Designing a minibinder for an HTH hxlR-type protein

The target is the HTH hxlR-type domain-containing protein from Duganella lactea, possibly just one domain of it.

Target sequence: MARNILSDRLRKLVDAGVLQMQMASDGTSYQEYVLTAQGESLFPVMVALRQWGERHLFAKGERHSVLVDRNTGKAIPQMRPHAVDGAVLPAGRTEVRKVR

Starting binder sequence: QSKKEILQKLGSIIIILPGILEQGSIKVDIDDDDDDDDDEDDDDKLFNLYKNVIKKNNGSESIIEQLEVYKKVFKSLKKLLEQ

Modelled complex:
């Protein structure tokens, strides 16, 4: 049974297949949560959301954190869709089509 | 799924996932049962509890600071969807 809002939300993420729960390896009463492969696949989505927020949600001069490549110290390049030839693909050149 | 349930799942993903992505795992003490039935926003309660859990998991101050961006993102999207 969830004891607080965080525990409830973590269990819902387990039920959705994003996390999996395991008993803590040290024998304590802690519940340990890890990502599933589905959950790990959300990493690019999280990067895109963060980049949008970094760009649009802070006032001029307001300090905020930046996601960086830990090996180079540089910010992650902006995530963008690309056409097959590698060119950036703007939204106006996309459409939804059914697949068989 | 109702609109409320979808927003709850989005908030859970946006607020919680970044910390686990960086930490690898998080441990939560199942014995804690805080009385949190005040009229504070559930998203603020979730964010504050999660920050405390990250600290208990030896999360760096850098992780805590990174979560502020995700909180702003979720609140902005939630506001747009609720209009």
């Amino acid at each position: 049974m969830a004891r607080n809002i965080l525990s409830d939300r973590l269990r819902k993420l387990v039920d959705a297949g994003v996390l999996q729960m395991q008993m803590a390896s040290d024998g304590t009463s802690y519940q340990e949560y890890v990502l599933t492969a589905q959950g790990e696949s959300l990493f690019p989505v999280m990067v895109a959301l963060r980049q949008w927020g970094e760009r649009h949600l802070f006032a001029k001069g307001e300090r905020h954190s930046v996601l960086v490549d830990r090996n180079t110290g540089k910010a992650i390049p902006q995530m963008r869709p690309h056409a097959v030839d590698g060119a950036v693909l703007p939204a106006g050149r996309t459409e939804v089509r059914k697949v068989r | 799924q109702s609109k409320k349930e979808i927003l709850q799942k989005l908030g859970s993903i946006i607020i919680i996932l970044p910390g686990i992505l960086e930490q690898g795992s998080i441990k939560v003490d199942i014995d804690d049962d805080d009385d949190d039935d005040d009229d504070e926003d559930d998203d603020d309660k979730l964010f504050n509890l999660y920050k405390n859990v990250i600290k208990k998991n030896n999360g760096s101050e850098s992780i805590i600071e990174q979560l502020e961006v995700y909180k702003k993102v979720f609140k902005s999207l939630k506001k747009l969807l609720e209009q």

All structures and binding outcomes here are computer predictions, not measurements.

1. Problem: The starting binder is the incumbent, the design to beat. In its third helix, Q66 hydrogen-bonds to target R50, and V73 rests against target L49, W52 and L57. What do the swaps Q66W and V73W do? Solution: Computed binding goes down sharply, and the variant is dropped. W73 keeps the same neighbors, while W66 reaches target L67 but loses the hydrogen bond. Binder S76 also parts from target W52, suggesting that the added bulk disturbs the helix's fit.

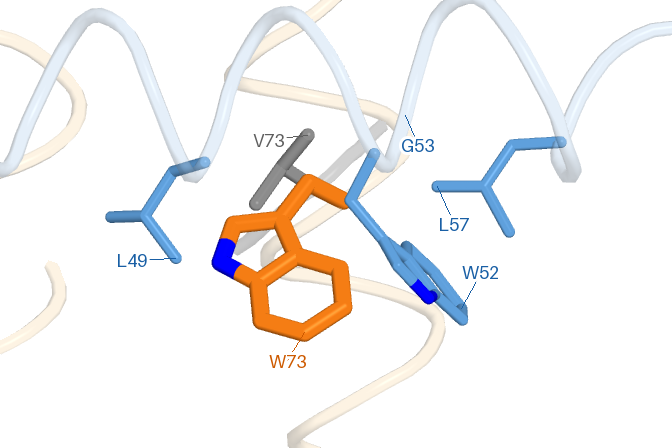
V73W near target L49, W52 and L57, with the old side chain gray, the new one orange and target residues blue. These views use one predicted model apiece and draw its polar contacts as dashes; the text goes by what most predictions agree on, which may be fewer bonds.

2. Problem: Binder I20 touches target L19 and L35, and binder S25 hydrogen-bonds to target E32. How do I20V and S25V fare? Solution: Predicted affinity holds steady, so the incumbent stays. Both valines keep their neighbors and add target V34, perhaps offsetting the loss of the hydrogen bond and of binder K27's salt bridge to target D26.

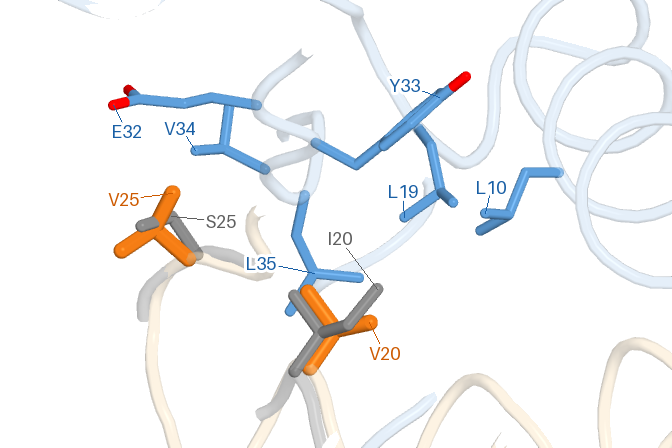
I20V and S25V with target L19, E32, V34 and L35.

3. Problem: In the binder's loops, G24 grazes target Y33 and V34, and D36 has no lasting partner. What follows from G24E and D36K? Solution: Computed binding is essentially unchanged, and neither swap is kept. E24 still only skims the target and K36 finds no partner, so the new charges probably face solvent.

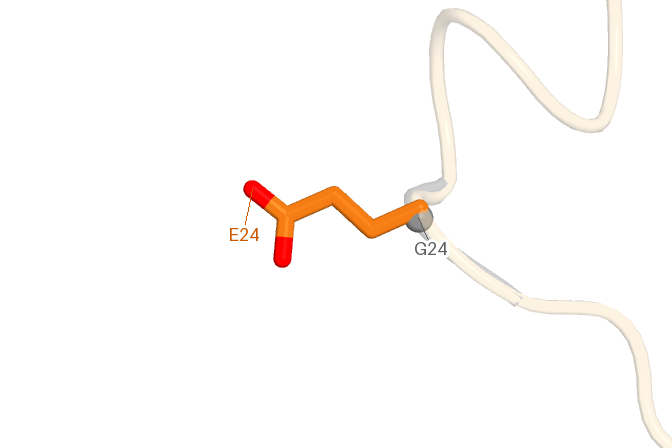
G24E, with no target residue close enough to draw.

4. Problem: Binder D29 lies against target Y30, and binder L49 against target N4. Do D29E and L49I matter? Solution: They are expected to make little difference, and the incumbent stands. E29 stays on Y30, while I49 shifts to target L6. Both swaps preserve side-chain character, which likely explains the tolerance.

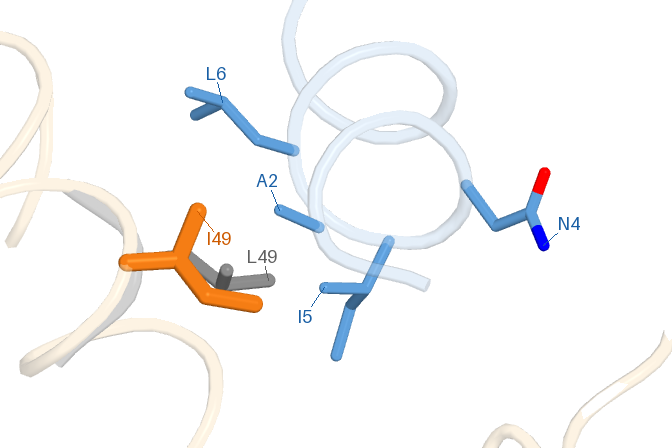
L49I beside target N4, I5 and L6.

5. Problem: Binder S25 hydrogen-bonds to target E32, and binder Y70 lies on target M46 and R50. What comes of S25W and Y70L? Solution: The pair is expected to reduce affinity and is discarded. W25 merely brushes target Y33 and V34, L70 hardly reaches R50, and binder Q66 loses its hydrogen bond to R50. Variant 2 tolerates losing the serine, so the tryptophan's bulk or the missing tyrosine ring is the likelier cause.

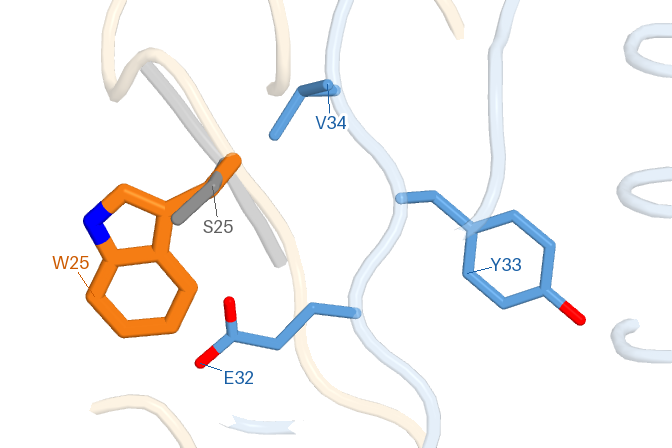
S25W near target E32, Y33 and V34.

6. Problem: Binder I26 touches target L10 and pairs its backbone with target Y33, while binder D31 grazes target S29. What is the effect of I26L and D31E? Solution: Computed binding stays level, leaving the incumbent in place. L26 keeps I26's contacts, as suits a similar hydrophobic residue, and E31 has no regular partner.

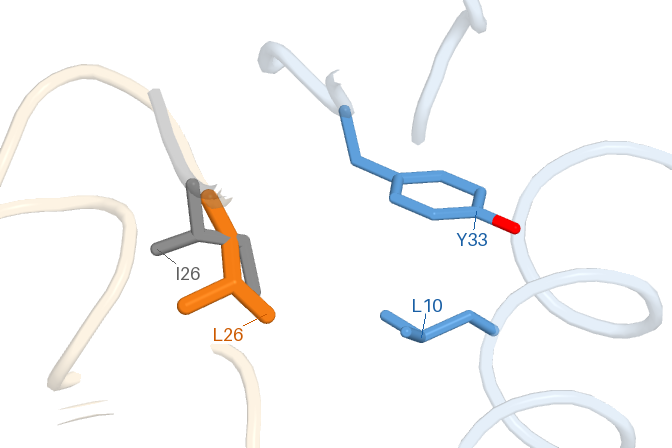
I26L with target L10 and Y33.

7. Problem: Binder D36 is clear of the target. Binder K72 touches target L57 and F58, hydrogen-bonds to the L57 backbone and forms a salt bridge with target E62. How do D36N and K72T compare? Solution: Predicted affinity is about the same, and the swaps are set aside. N36 stays unengaged, and T72 retains only the nonpolar contacts. The lysine's polar bonds may be worth little, though a new salt bridge from binder E22 to target R70 could compensate.

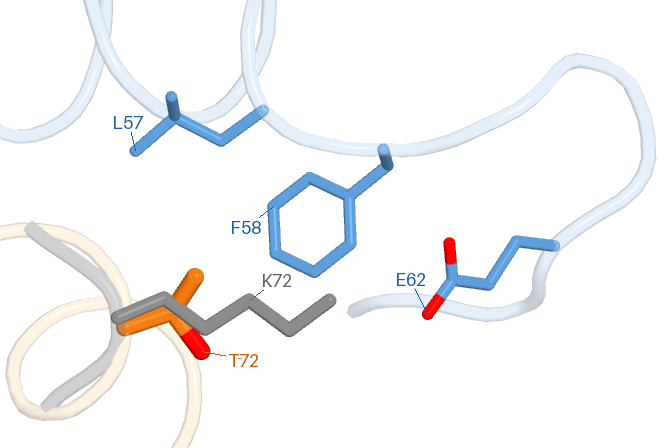
K72T near target L57, F58 and E62.

8. Problem: Binder I16 nestles among target L6, L10 and L13. Binder K27 forms a salt bridge with target D26 and touches target Y30 and E32. What happens with I16K and K27E? Solution: Computed binding goes down steeply, and the variant is rejected. It cannot be placed reliably on the target, so its contacts are unknown. Burying a lysine among leucines is probably costly, and E27 may be repelled by D26 and E32; either could be responsible.

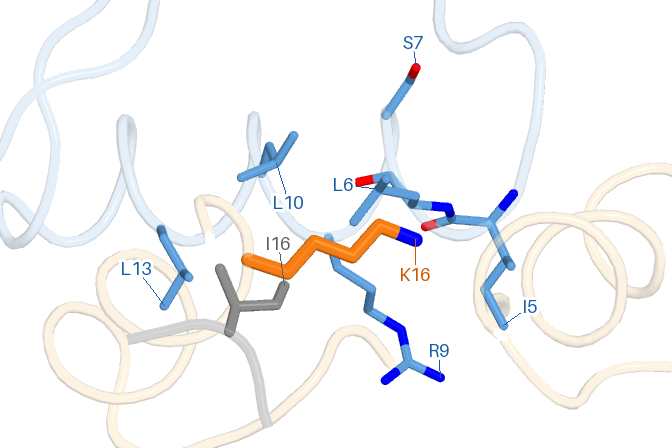
I16K laid onto the earlier design's pose, near target L6, L10 and L13.

9. Problem: Binder I20 sits against target L19 and L35, and binder K72 engages target L57, F58 and E62. Where do I20L and K72E lead? Solution: No real change in affinity is predicted, so the incumbent remains. L20 keeps both leucine neighbors, while E72 touches only F58. Together with variant 7, this suggests that a positive charge at 72 is dispensable.

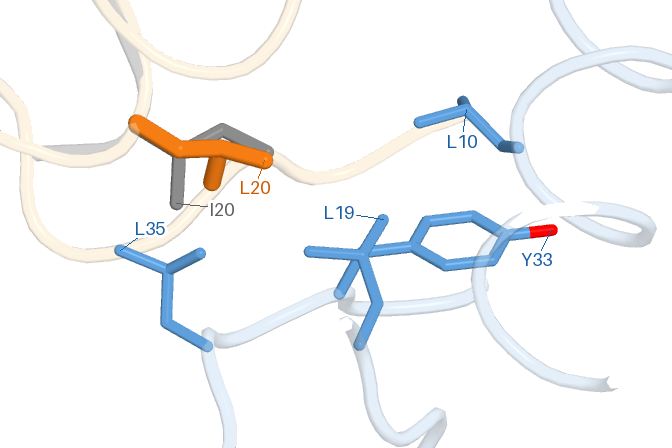
I20L with target L19 and L35.

10. Problem: Binder Q8 leans on target R9, and binder I30 on target S29 and Q31. What do Q8E and I30P bring? Solution: Computed binding hardly moves, and neither is adopted. E8 adds a backbone hydrogen bond with R9 and a salt bridge to target K12, whereas P30 only skims target N4. Gains and losses may cancel.

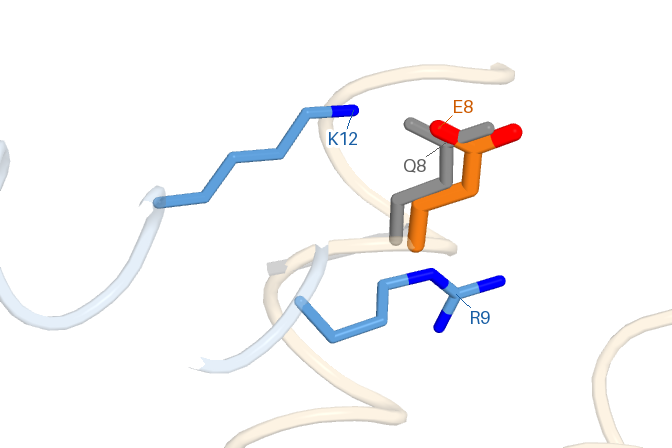
Q8E beside target R9 and K12.

11. Problem: In the binder's first helix, L17 contacts target V18, L35 and L42, while loop residue D33 touches target R3. What results from L17V and D33E? Solution: These swaps are expected to enhance affinity, and the variant becomes the incumbent. V17 keeps L35 and L42 and trades V18 for target M46, while E33 has no lasting contact. The compact valine may fit this hydrophobic patch more comfortably, but its effect is not separated from that of D33E.

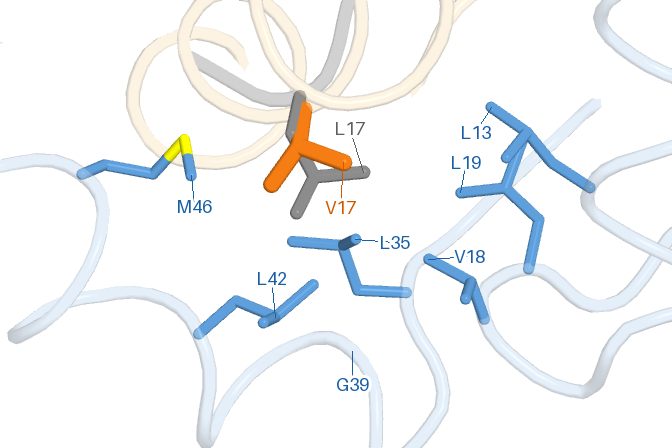
L17V among target V18, L35, L42 and M46.

12. Problem: Binder V17 now touches target L35, L42 and M46, and binder D32 grazes target N4. How does the incumbent respond to V17A and D32Q? Solution: Computed binding goes down, so the swaps are dropped. Q32 gains a backbone hydrogen bond with N4, but A17 scarcely reaches even L35. Alanine is probably too small to fill the patch.

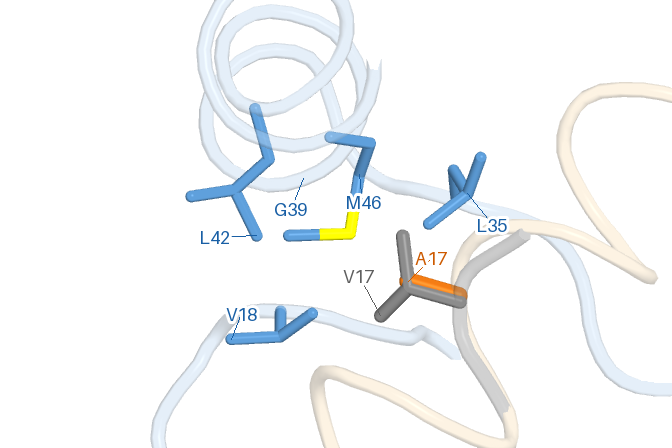
V17A with target L35, L42 and M46.

13. Problem: Binder S12 hydrogen-bonds to target R9 and touches target L13, while binder L80 has no consistent partner. What do S12A and L80I change? Solution: Expected affinity is much as before, and the incumbent holds. A12 still touches R9 and L13, and I80 stays unengaged. Both S12's and binder Q8's hydrogen bonds to R9 disappear, so they seem to be optional.

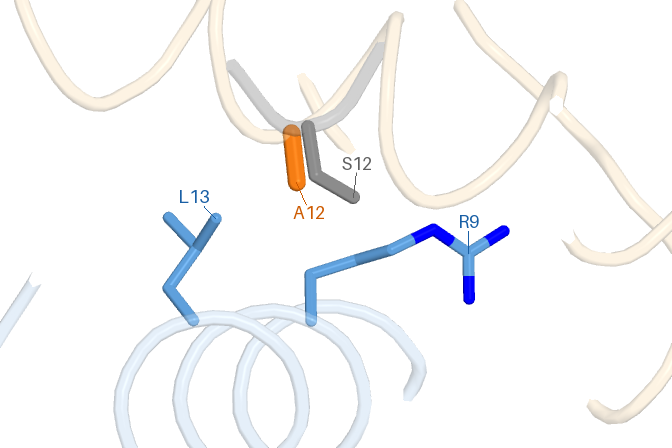
S12A against target R9 and L13.

14. Problem: Binder D34 contacts target N4, and binder L77 contacts target W52. How do D34E and L77F perform? Solution: The prediction is a tie, which keeps the incumbent. E34 stays by N4, and F77 adds target L49. Binder V73 and S76 lose touch with W52, so the ring may simply redistribute the packing.

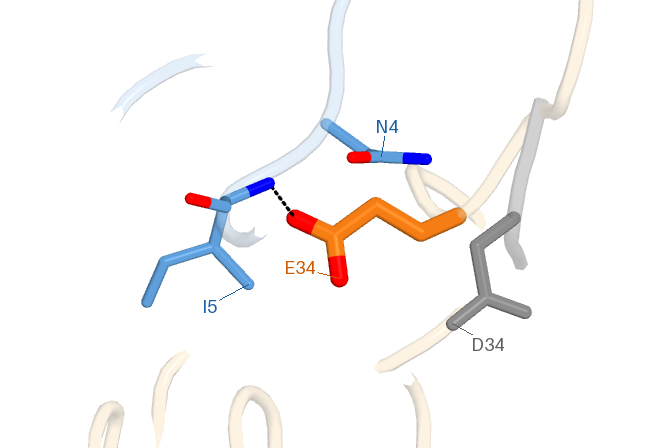
D34E near target N4 and I5.

15. Problem: Binder V17 lies on target L35, L42 and M46. Binder V28 pairs its backbone with target Q31 and rests on target Y33. What follows from V17D and V28A? Solution: The pair is expected to hurt badly and is rejected. No trustworthy bound arrangement emerges. Aspartate would bring a charge into a hydrophobic patch, while alanine would cover less of Y33 and favors strands less than valine does. Both may contribute.

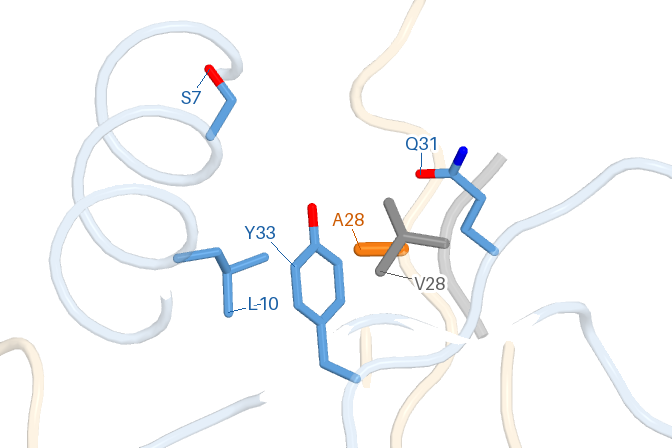
V28A with target L10, Q31 and Y33.

16. Problem: In the binder's second helix, L49 touches target N4 and L6, and V53 touches L6. What is the outcome of L49Q and V53I? Solution: Computed binding is about even, and nothing is carried forward. Q49 stays by N4 and hydrogen-bonds to the backbone of target I5 and L6, while I53 keeps L6. Exposed backbone apparently lets a polar residue serve as well as leucine at 49.

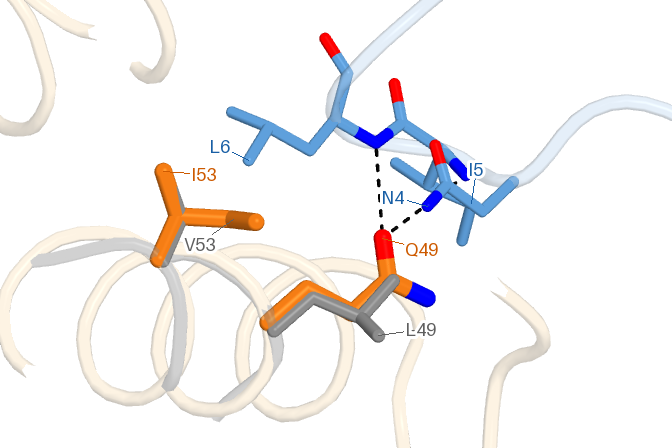
L49Q and V53I beside target N4, I5 and L6.

17. Problem: Binder V17 meets target L35, L42 and M46, and binder V73 meets target L49 and W52. What do V17M and V73M do? Solution: Predicted affinity goes down, and the incumbent survives. M17 touches target V18, G39 and L42 but leaves L35 and M46. M73 spreads over target L49, R50, G53 and L57 but leaves W52, as does binder S76. Longer side chains may fit poorly at either site, in keeping with leucine at 17 and tryptophan at 73.

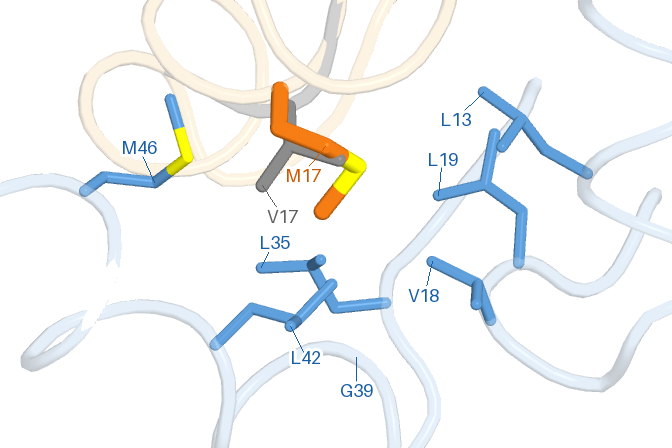
V17M among target V18, L35, G39 and L42.

18. Problem: Binder G11 has no regular target contact, and binder V69 touches target R50 and F58. How do G11N and V69F turn out? Solution: They are expected to help, and this variant takes over as incumbent. N11 hydrogen-bonds to target R9, while F69 keeps R50 and F58 and extends over target G53 and E54. The ring plausibly fills space left open by that glycine, and replacing G11 may steady the binder's helix. Either swap could account for the gain.

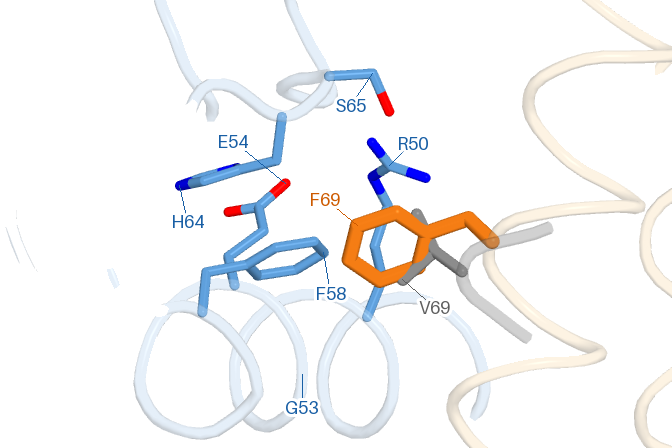
V69F with target R50, G53, E54 and F58.

The best design overall is variant 18, which carries G11N, L17V, D33E and V69F. It has a confidently modelled interface and is predicted to bind better than the starting binder.

Final binder sequence: QSKKEILQKLNSIIIIVPGILEQGSIKVDIDDEDDDDDDEDDDDKLFNLYKNVIKKNNGSESIIEQLEFYKKVFKSLKKLLEQ

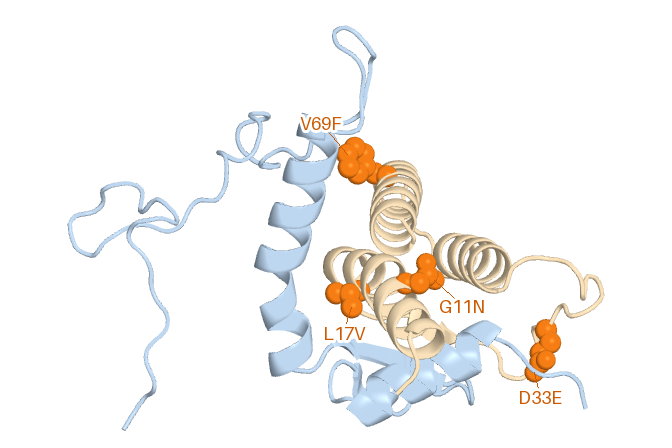
The final complex, with the target pale blue, the binder pale orange and side chains that differ from the start as orange spheres.

The predictions favor a hydrophobic face on the binder's first helix, with I16 on target L10 and L13, V17 on target L35 and L42, and I20 and L21 around target L35. Valine is the favored residue at 17, while valine, leucine and isoleucine all serve at 20. Binder positions 26 and 28 pair as a strand with target Y33 and Q31, with isoleucine or leucine at 26, valine at 28, and K27 between them facing acidic target residues. On the third helix, the favored set is aromatic F69 and Y70 around target R50 and a compact V73 by target W52. Polar N11 suits target R9, and the second helix covers target L6.

Because the swaps come in pairs, these preferences are inferences. The predictions disfavor variants with a charge at 16 or 17, alanine or methionine at 17, or a larger residue at 73. Tryptophan at 25 or 66, glutamate at 27, alanine at 28 and leucine at 70 also warrant caution. Binder positions 24, 31, 36, 49 and 72 appear tolerant, and an extra salt bridge or hydrogen bond does not reliably raise computed binding.